# Substitutions in a nanobody directed at a Streptomyces DUF4157 protein

The starting design was a nanobody (VHH) of 118 residues, which sat with its CDR2 and CDR3 against helices and loops of the target, a DUF4157 domain-containing protein from Streptomyces. All structures and binding effects described here came from computation rather than measurement.

Target sequence: MSRTIQRRMDPEQHQHGAGCGHDDADRSPEGQSQLLAAAQKTPGSPLPSSFLAKATSFYQNPGIAAGRVHADPVAQRATAAMGAEAMTVGMDVFLGPSALGNTKILAHEASHLDKNSRGVRETGNNNGAGVAITSPAQDSEVAAVSDSDAFMSGAETAPSVE

Starting design: QVKLEESGGGLVQAGGSLRLSCAASGRTFSSYAFGWFRQTPGKERELVAAITAIERYTHYADSVKGRFTISRDNAKSTVYLQMNSLKPEDTAVYYCAASAADSSKIYWGPGTQVTVSS

Backbone model:
Amino acid sequence: MSRTIQRRMDPEQHQHGAGCGHDDADRSPEGQSQLLAAAQKTPGSPLPSSFLAKATSFYQNPGIAAGRVHADPVAQRATAAMGAEAMTVGMDVFLGPSALGNTKILAHEASHLDKNSRGVRETGNNNGAGVAITSPAQDSEVAAVSDSDAFMSGAETAPSVE
Amino acid sequence: QVKLEESGGGLVQAGGSLRLSCAASGRTFSSYAFGWFRQTPGKERELVAAITAIERYTHYADSVKGRFTISRDNAKSTVYLQMNSLKPEDTAVYYCAASAADSSKIYWGPGTQVTVSS
């Protein structure tokens, strides 16, 4: 089943010229496709328990609990290849180095887990090798930003589910 | 809207098994994510198991992992919780909960009592 990558863009992407050998190959359409497939094969971990208790109430959705978090080196390489701090594909969240331990970024990705677990379909721009990637201005990504801001401010319920 | 109704609770001896059912009436069962929660007096509801609408991803609380199994039958509009190797600490009211793509609400059943005697 093909998947759309729900990408939270890495703000440092353009500052670091990514022309350092292997990084160029990774960012090709084929490289992105291969790294995503490799990252999806790792087992992942459950969302942290304290976050999960809060997030299932915030999003009013037990389905978020089925999310898996990948923070291993393969996941980090895949997220870098996508120009992402973090990204979600189906029920799998992939964290880059800057996202490790970052509750706001995890809350952003949980917005995607919420919609995905309910069966909401996502679209994106095909990279030329069968991987579709969301844009920052797309409704789902704008909603995820709003949700994560509210989560960090202590709101009881996510704006996207109100 | 969806209406949820649990059944299959009751009294069982430690080491025994029960199967809880959650019948959903209303629209679009297949697009719902479901959870089983349990609650003992004086404590908040805790998530026991969850299952997604698509791809059937599941989650289990550590305290029940390996003993409980959540499943769904879209044709019967029913979610199940198979509970094996029951312990007295599993005694609680068990609630079914549902969330759907076309609603901002989480829907709850009225709950069913499970009592595990030592």

Residues are numbered sequentially along each chain, not by an antibody scheme. The binder's framework Phe37 and CDR2 Ala50 both rested on target Pro62. Further along CDR2, Thr52 lay against target Met91 and Ser117, and Tyr57 also met Met91. Binder Ala53 formed a backbone-to-backbone hydrogen bond with Ser117 and touched target Arg118, while binder His59 contacted target Ala65 and Ala66 and hydrogen-bonded to the Ala65 backbone.

In CDR3, the backbones of Ala100 and Ser103 hydrogen-bonded to target Arg118, with Ala101 packed alongside. Binder Ser99 and Ser104 bonded to the backbones of target Gln60 and Val161, respectively, and binder Ile106 leaned on Gln60.

1. Ser99→Ala in CDR3 likely gave a poorer binder than the starting design. The serine had hydrogen-bonded to the backbone of target Gln60 and packed against Asn61. Alanine kept the packing but had no hydroxyl with which to form the bond, which suggests that this target loop favored a polar partner. The starting sequence remained the working design.

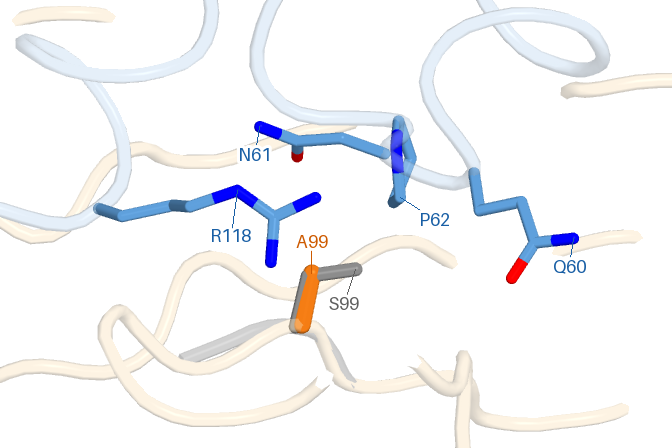
Binder Ser99→Ala beside target Gln60, Asn61, Pro62 and Arg118, with the old side chain in gray, the new one in orange and the target residues in blue. Dashes in these pictures mark polar contacts in a single prediction; the text goes by what most predictions agree on, which may be fewer bonds.

2. The modelled interaction of the Ala50→Ile variant lost a great deal of strength against the working design. The small CDR2 alanine had rested directly on target Pro62, whereas the isoleucine variant could not be placed on the target with confidence. A bulky, branched side chain probably lacked room against the rigid proline ring, and alanine was retained.

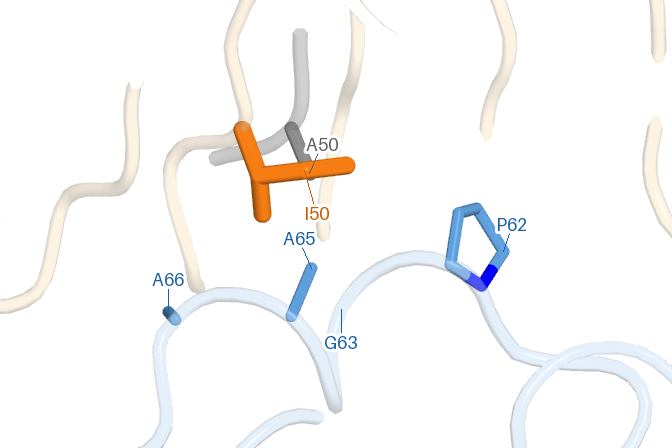
Binder Ala50→Ile with target Pro62, Gly63, Ala65 and Ala66.

3. Predicted affinity for the Ile106→Leu variant went up. At this CDR3 position isoleucine had contacted only target Gln60, while leucine reached both Gln60 and Pro62. Leucine branches one carbon further from the backbone, which may have let the same hydrophobic volume fit the surface better. The gain came despite the loss of the hydrogen bond from binder Ser104 to the backbone of target Val161. This variant became the working design.

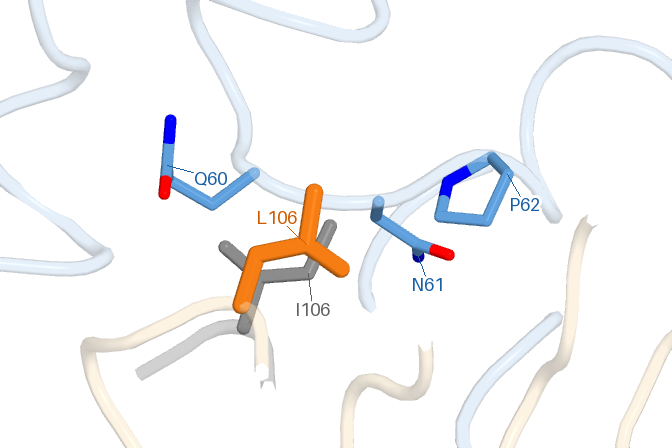
Binder Ile106→Leu near target Gln60, Asn61 and Pro62.

4. With Tyr57→Asn, the binder was expected to bind far less tightly. The CDR2 tyrosine had lain against target Met91, and no reliable arrangement of the complex emerged once it was replaced. Aromatic rings pack well against methionine, and a short polar amide presumably could not supply a comparable surface. The substitution was discarded.

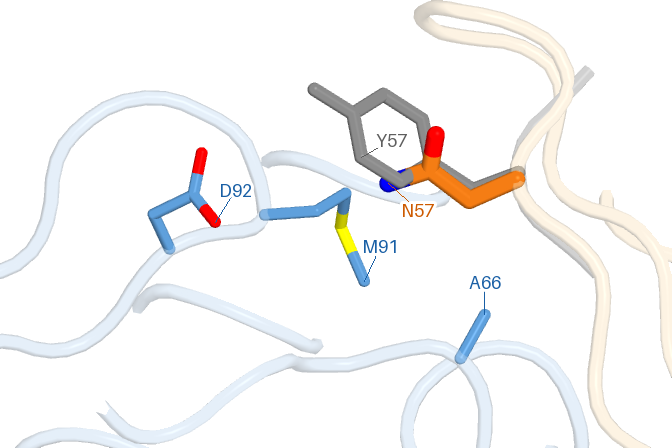
Binder Tyr57→Asn alongside target Ala66, Met91 and Asp92.

5. Applied again, now to the binder carrying Leu106, Ala50→Ile was predicted to be strongly detrimental to binding. Alanine still sat on target Pro62 in the working design, and isoleucine again left the bound position uncertain. The change in CDR3 had apparently made no extra room at this site, so Ala50 stayed.

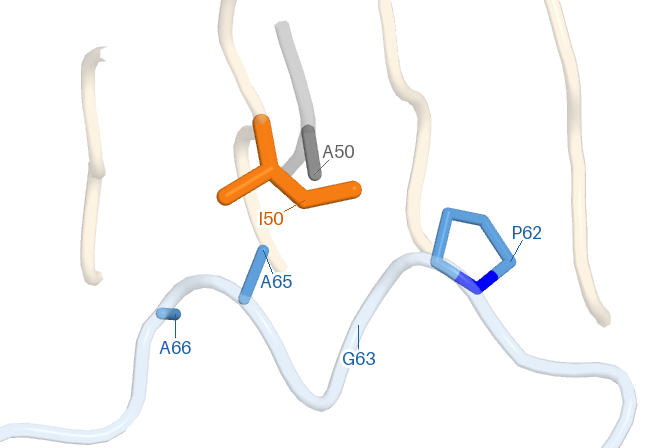
Binder Ala50→Ile shown with target Pro62, Gly63, Ala65 and Ala66.

6. His59→Phe in CDR2 gave a binder likely on par with the working design. Phenylalanine preserved the packing against target Ala65 and Ala66 but gave up the hydrogen bond to the Ala65 backbone. It also reached target Leu52, and binder Leu47 came into contact with target Pro62. Added nonpolar packing on this helical surface may have roughly offset the lost bond. Histidine was kept.

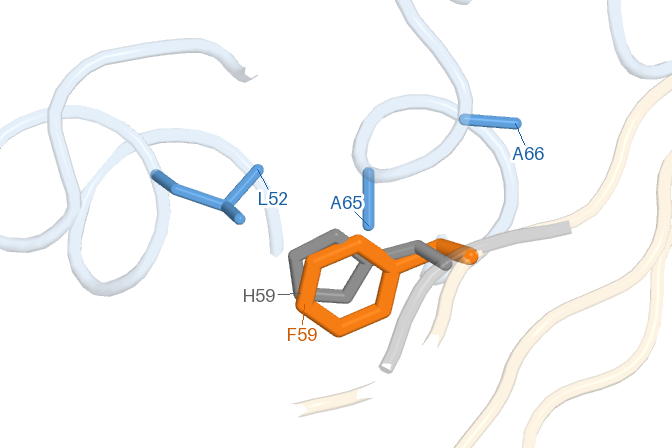
Binder His59→Phe next to target Leu52, Ala65 and Ala66.

7. The computed interaction of the Ser104→Thr variant was weaker than that of the working design. This CDR3 serine had been touching Val161 and Glu162 at the end of the target chain, whereas threonine touched only Val161. A new contact between binder Ser99 and target Arg118 did not make up the difference. Because threonine retains a hydroxyl, its extra methyl group was the probable obstacle, and the substitution was not adopted.

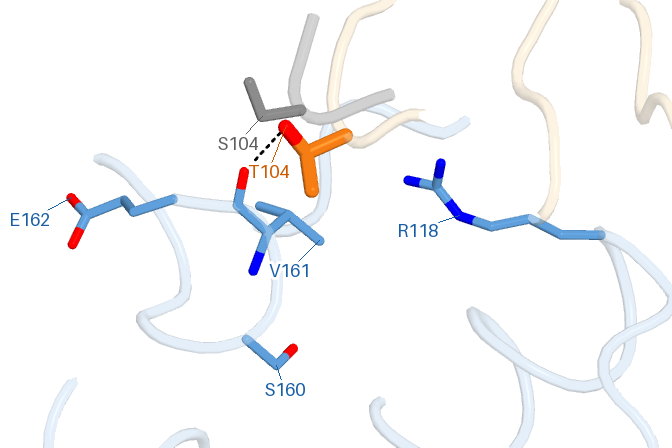
Binder Ser104→Thr with target Arg118, Ser160, Val161 and Glu162.

8. Predicted affinity for the Ser104→Ile variant fell sharply. No dependable model of the complex was obtained, so the fate of the contacts with target Val161 and Glu162 was unknown. Isoleucine shares the β-branching of threonine but is larger and has no hydroxyl. Together, the two designs suggested a need for a small, unbranched and perhaps polar residue, and serine remained.

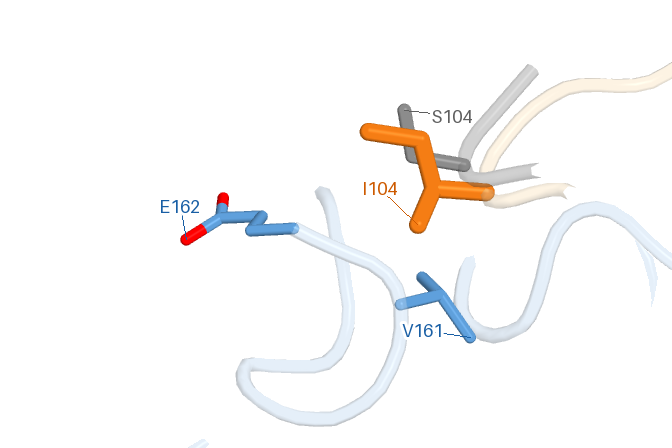
Binder Ser104→Ile beside target Val161 and Glu162.

9. With Glu55→Ile, the binder was expected to hold the target much less tightly. The CDR2 glutamate had made no persistent contact with the target, yet the variant had no well-defined binding mode. The contacts did not explain this result, although an effect on loop shape or overall charge was conceivable. The working design was unchanged.

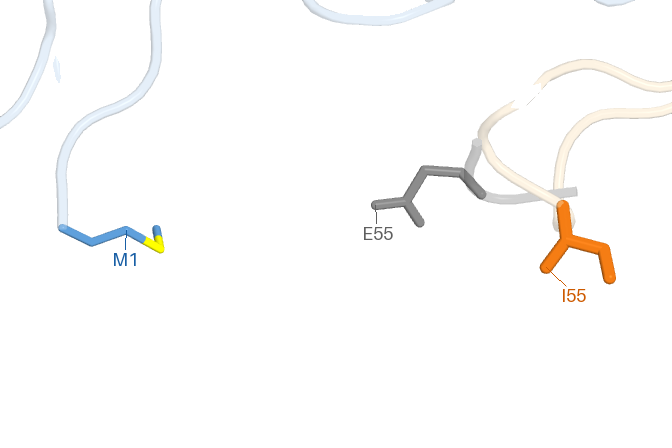
Binder Glu55→Ile, drawn with target Met1.

10. Ser99→Pro was predicted to be highly detrimental to binding. In the working design this serine packed against target Asn61 and hydrogen-bonded to it; with proline, the complex could not be modelled confidently. Like alanine, proline lacks the hydroxyl, but it also removes the backbone NH and restricts the chain. Distortion of CDR3 could therefore account for the heavier penalty. Serine was retained.

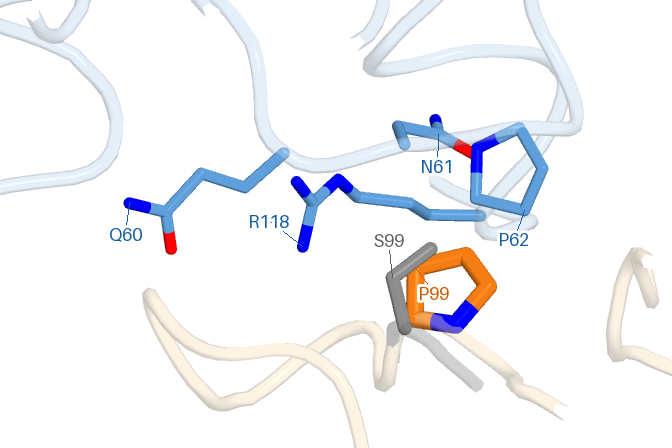
Binder Ser99→Pro near target Gln60, Asn61, Pro62 and Arg118.

11. Thr52→Asp in CDR2 likely produced a far poorer binder than the working design. Threonine had packed against both target Met91 and Ser117, while the aspartate variant found no convincing position on the target. A carboxylate is costly to shield from water and was probably ill suited to a site bordered by methionine. The substitution was set aside.

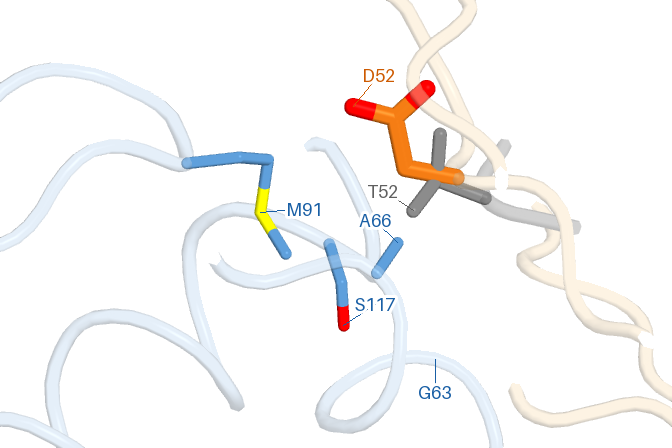
Binder Thr52→Asp among target Gly63, Ala66, Met91 and Ser117.

12. The modelled interaction of the Ala33→Lys variant lost much of the strength of the working design. This CDR1 alanine had only grazed target Asn61, Gly63 and Ser117, and the lysine variant gave no trustworthy set of contacts. The alanine may have occupied a confined space that could not take a long, charged side chain. Lysine was not carried forward.

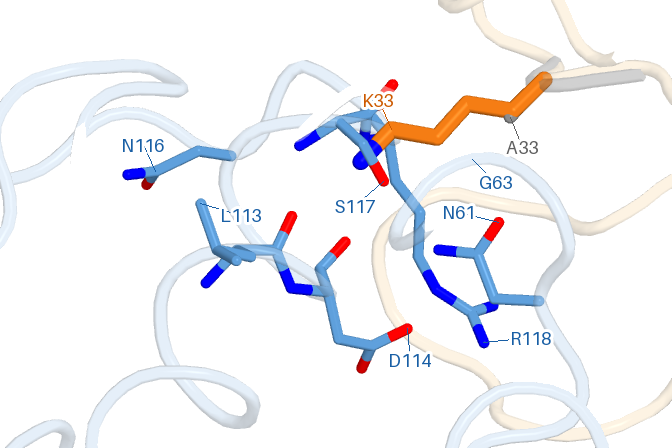
The binder's Ala33→Lys variant laid onto the earlier design's pose, with target residues including Asn61, Gly63, Asp114, Ser117 and Arg118.

13. Predicted affinity for the Tyr57→Met variant dropped steeply. As with asparagine, replacing the ring that lay on target Met91 left the placement of the binder unresolved. Methionine is sizeable and nonpolar, so hydrophobicity alone seemed insufficient. The flat ring of tyrosine, its hydroxyl or both probably mattered, and it was kept.

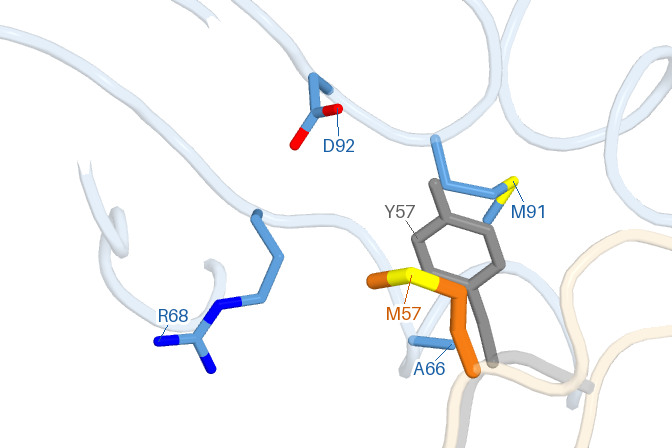
Binder Tyr57→Met with target Ala66, Arg68, Met91 and Asp92.

14. With Phe34→Val, the binder was expected to bind much more tightly. Both residues at this CDR1 position made only marginal contact with target Pro62, so direct packing did not explain the gain. Elsewhere, binder Ser99 acquired a contact with target Arg118, and binder Ser104 recovered its hydrogen bond to the backbone of target Val161. This position usually points into the nanobody core, where a smaller side chain may have allowed the binding loops to settle differently. The variant, which also carried Leu106, became the working design.

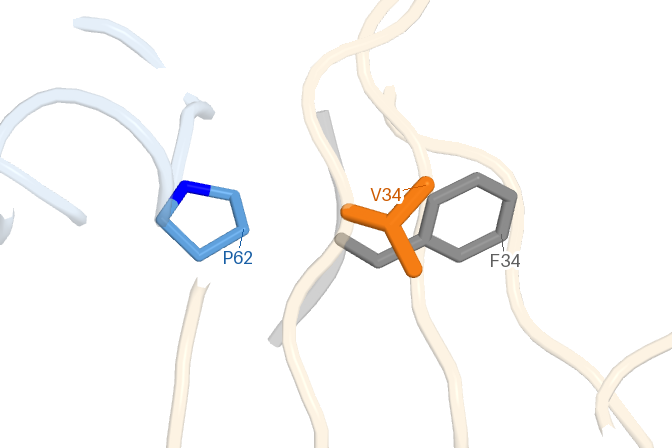
Binder Phe34→Val and target Pro62.

15. Applied to this binder, Ala53→Gln was predicted to be detrimental to binding. The CDR2 alanine had formed a backbone-to-backbone hydrogen bond with target Ser117 and packed against Arg118. Glutamine lost both interactions and touched target Gly119 instead. Its longer side chain likely prevented the close approach that backbone pairing requires, and alanine was retained.

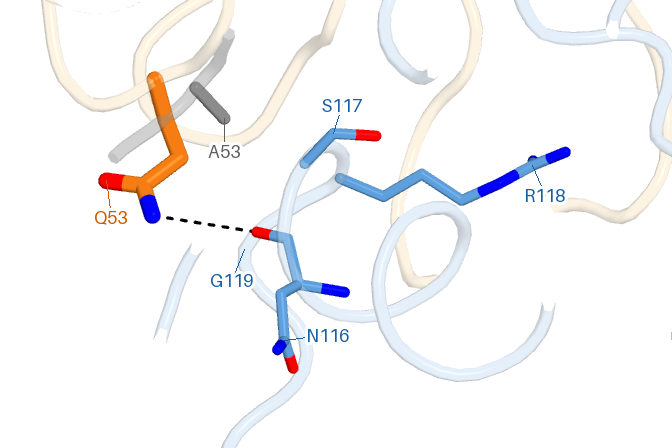
Binder Ala53→Gln alongside target Asn116, Ser117, Arg118 and Gly119.

16. Ala33→Ser in CDR1 likely gave a poorer binder than the working design. The alanine by then packed against target Ser117, whereas serine only brushed Asn61, Pro62, Gly63 and Ser117. Binder Thr52 also lost its contact with target Met91, and binder Ala53 lost both its backbone bond to Ser117 and its packing against Arg118. Taken with the lysine result, this suggested that the site tolerated little added size or polarity. The substitution was not kept.

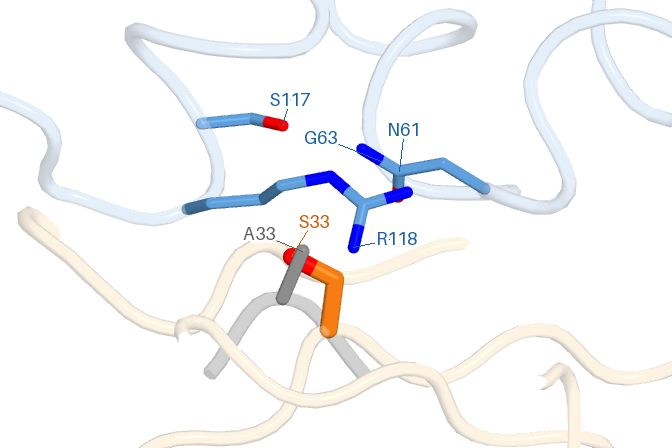
Binder Ala33→Ser near target Asn61, Gly63, Ser117 and Arg118.

The best design overall was Phe34→Val/Ile106→Leu. It was predicted to bind far better than the starting design, and its interface was modelled with confidence.

Final design: QVKLEESGGGLVQAGGSLRLSCAASGRTFSSYAVGWFRQTPGKERELVAAITAIERYTHYADSVKGRFTISRDNAKSTVYLQMNSLKPEDTAVYYCAASAADSSKLYWGPGTQVTVSS

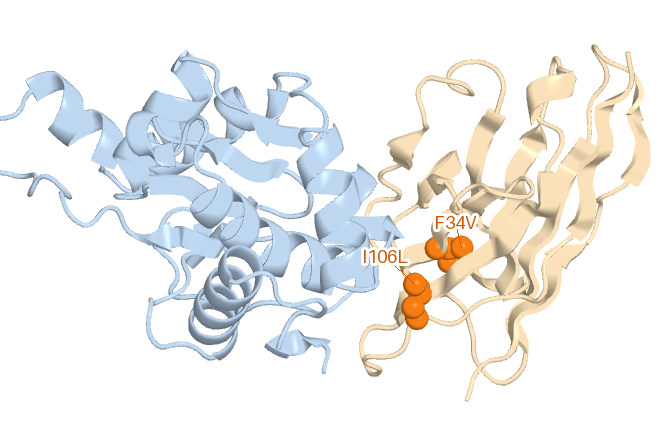
The whole final complex, with the target in pale blue, the binder in pale orange and the substituted side chains, Val34 and Leu106, as orange spheres.

In the final model, the binder's Phe37, Leu47 and Ala50 gathered around target Pro62, while its Leu106 contacted only Gln60. Binder Thr52 and Tyr57 covered target Met91, and Tyr57 also hydrogen-bonded to target Asp92. The target stretch from Ser117 to Gly119 was held by binder Ala33, Thr52, Ala53 and Ile54, together with the CDR3 residues around Arg118.

For this target, the predictions favored small binder residues where the chains came close: alanine at 33, 50 and 53, and serine at 99 and 104 for hydrogen bonds to the target's loops. They preferred uncharged threonine at 52 and aromatic tyrosine at 57 beside target Met91, along with leucine at 106, and accepted either histidine or phenylalanine at 59. Valine at 34 and glutamate at 55 were also favored despite making little direct contact. They argued against added bulk at the close-fitting sites, charge at 33 or 52, removal of the hydroxyl at 99, β-branching at 104 and loss of the tyrosine at 57.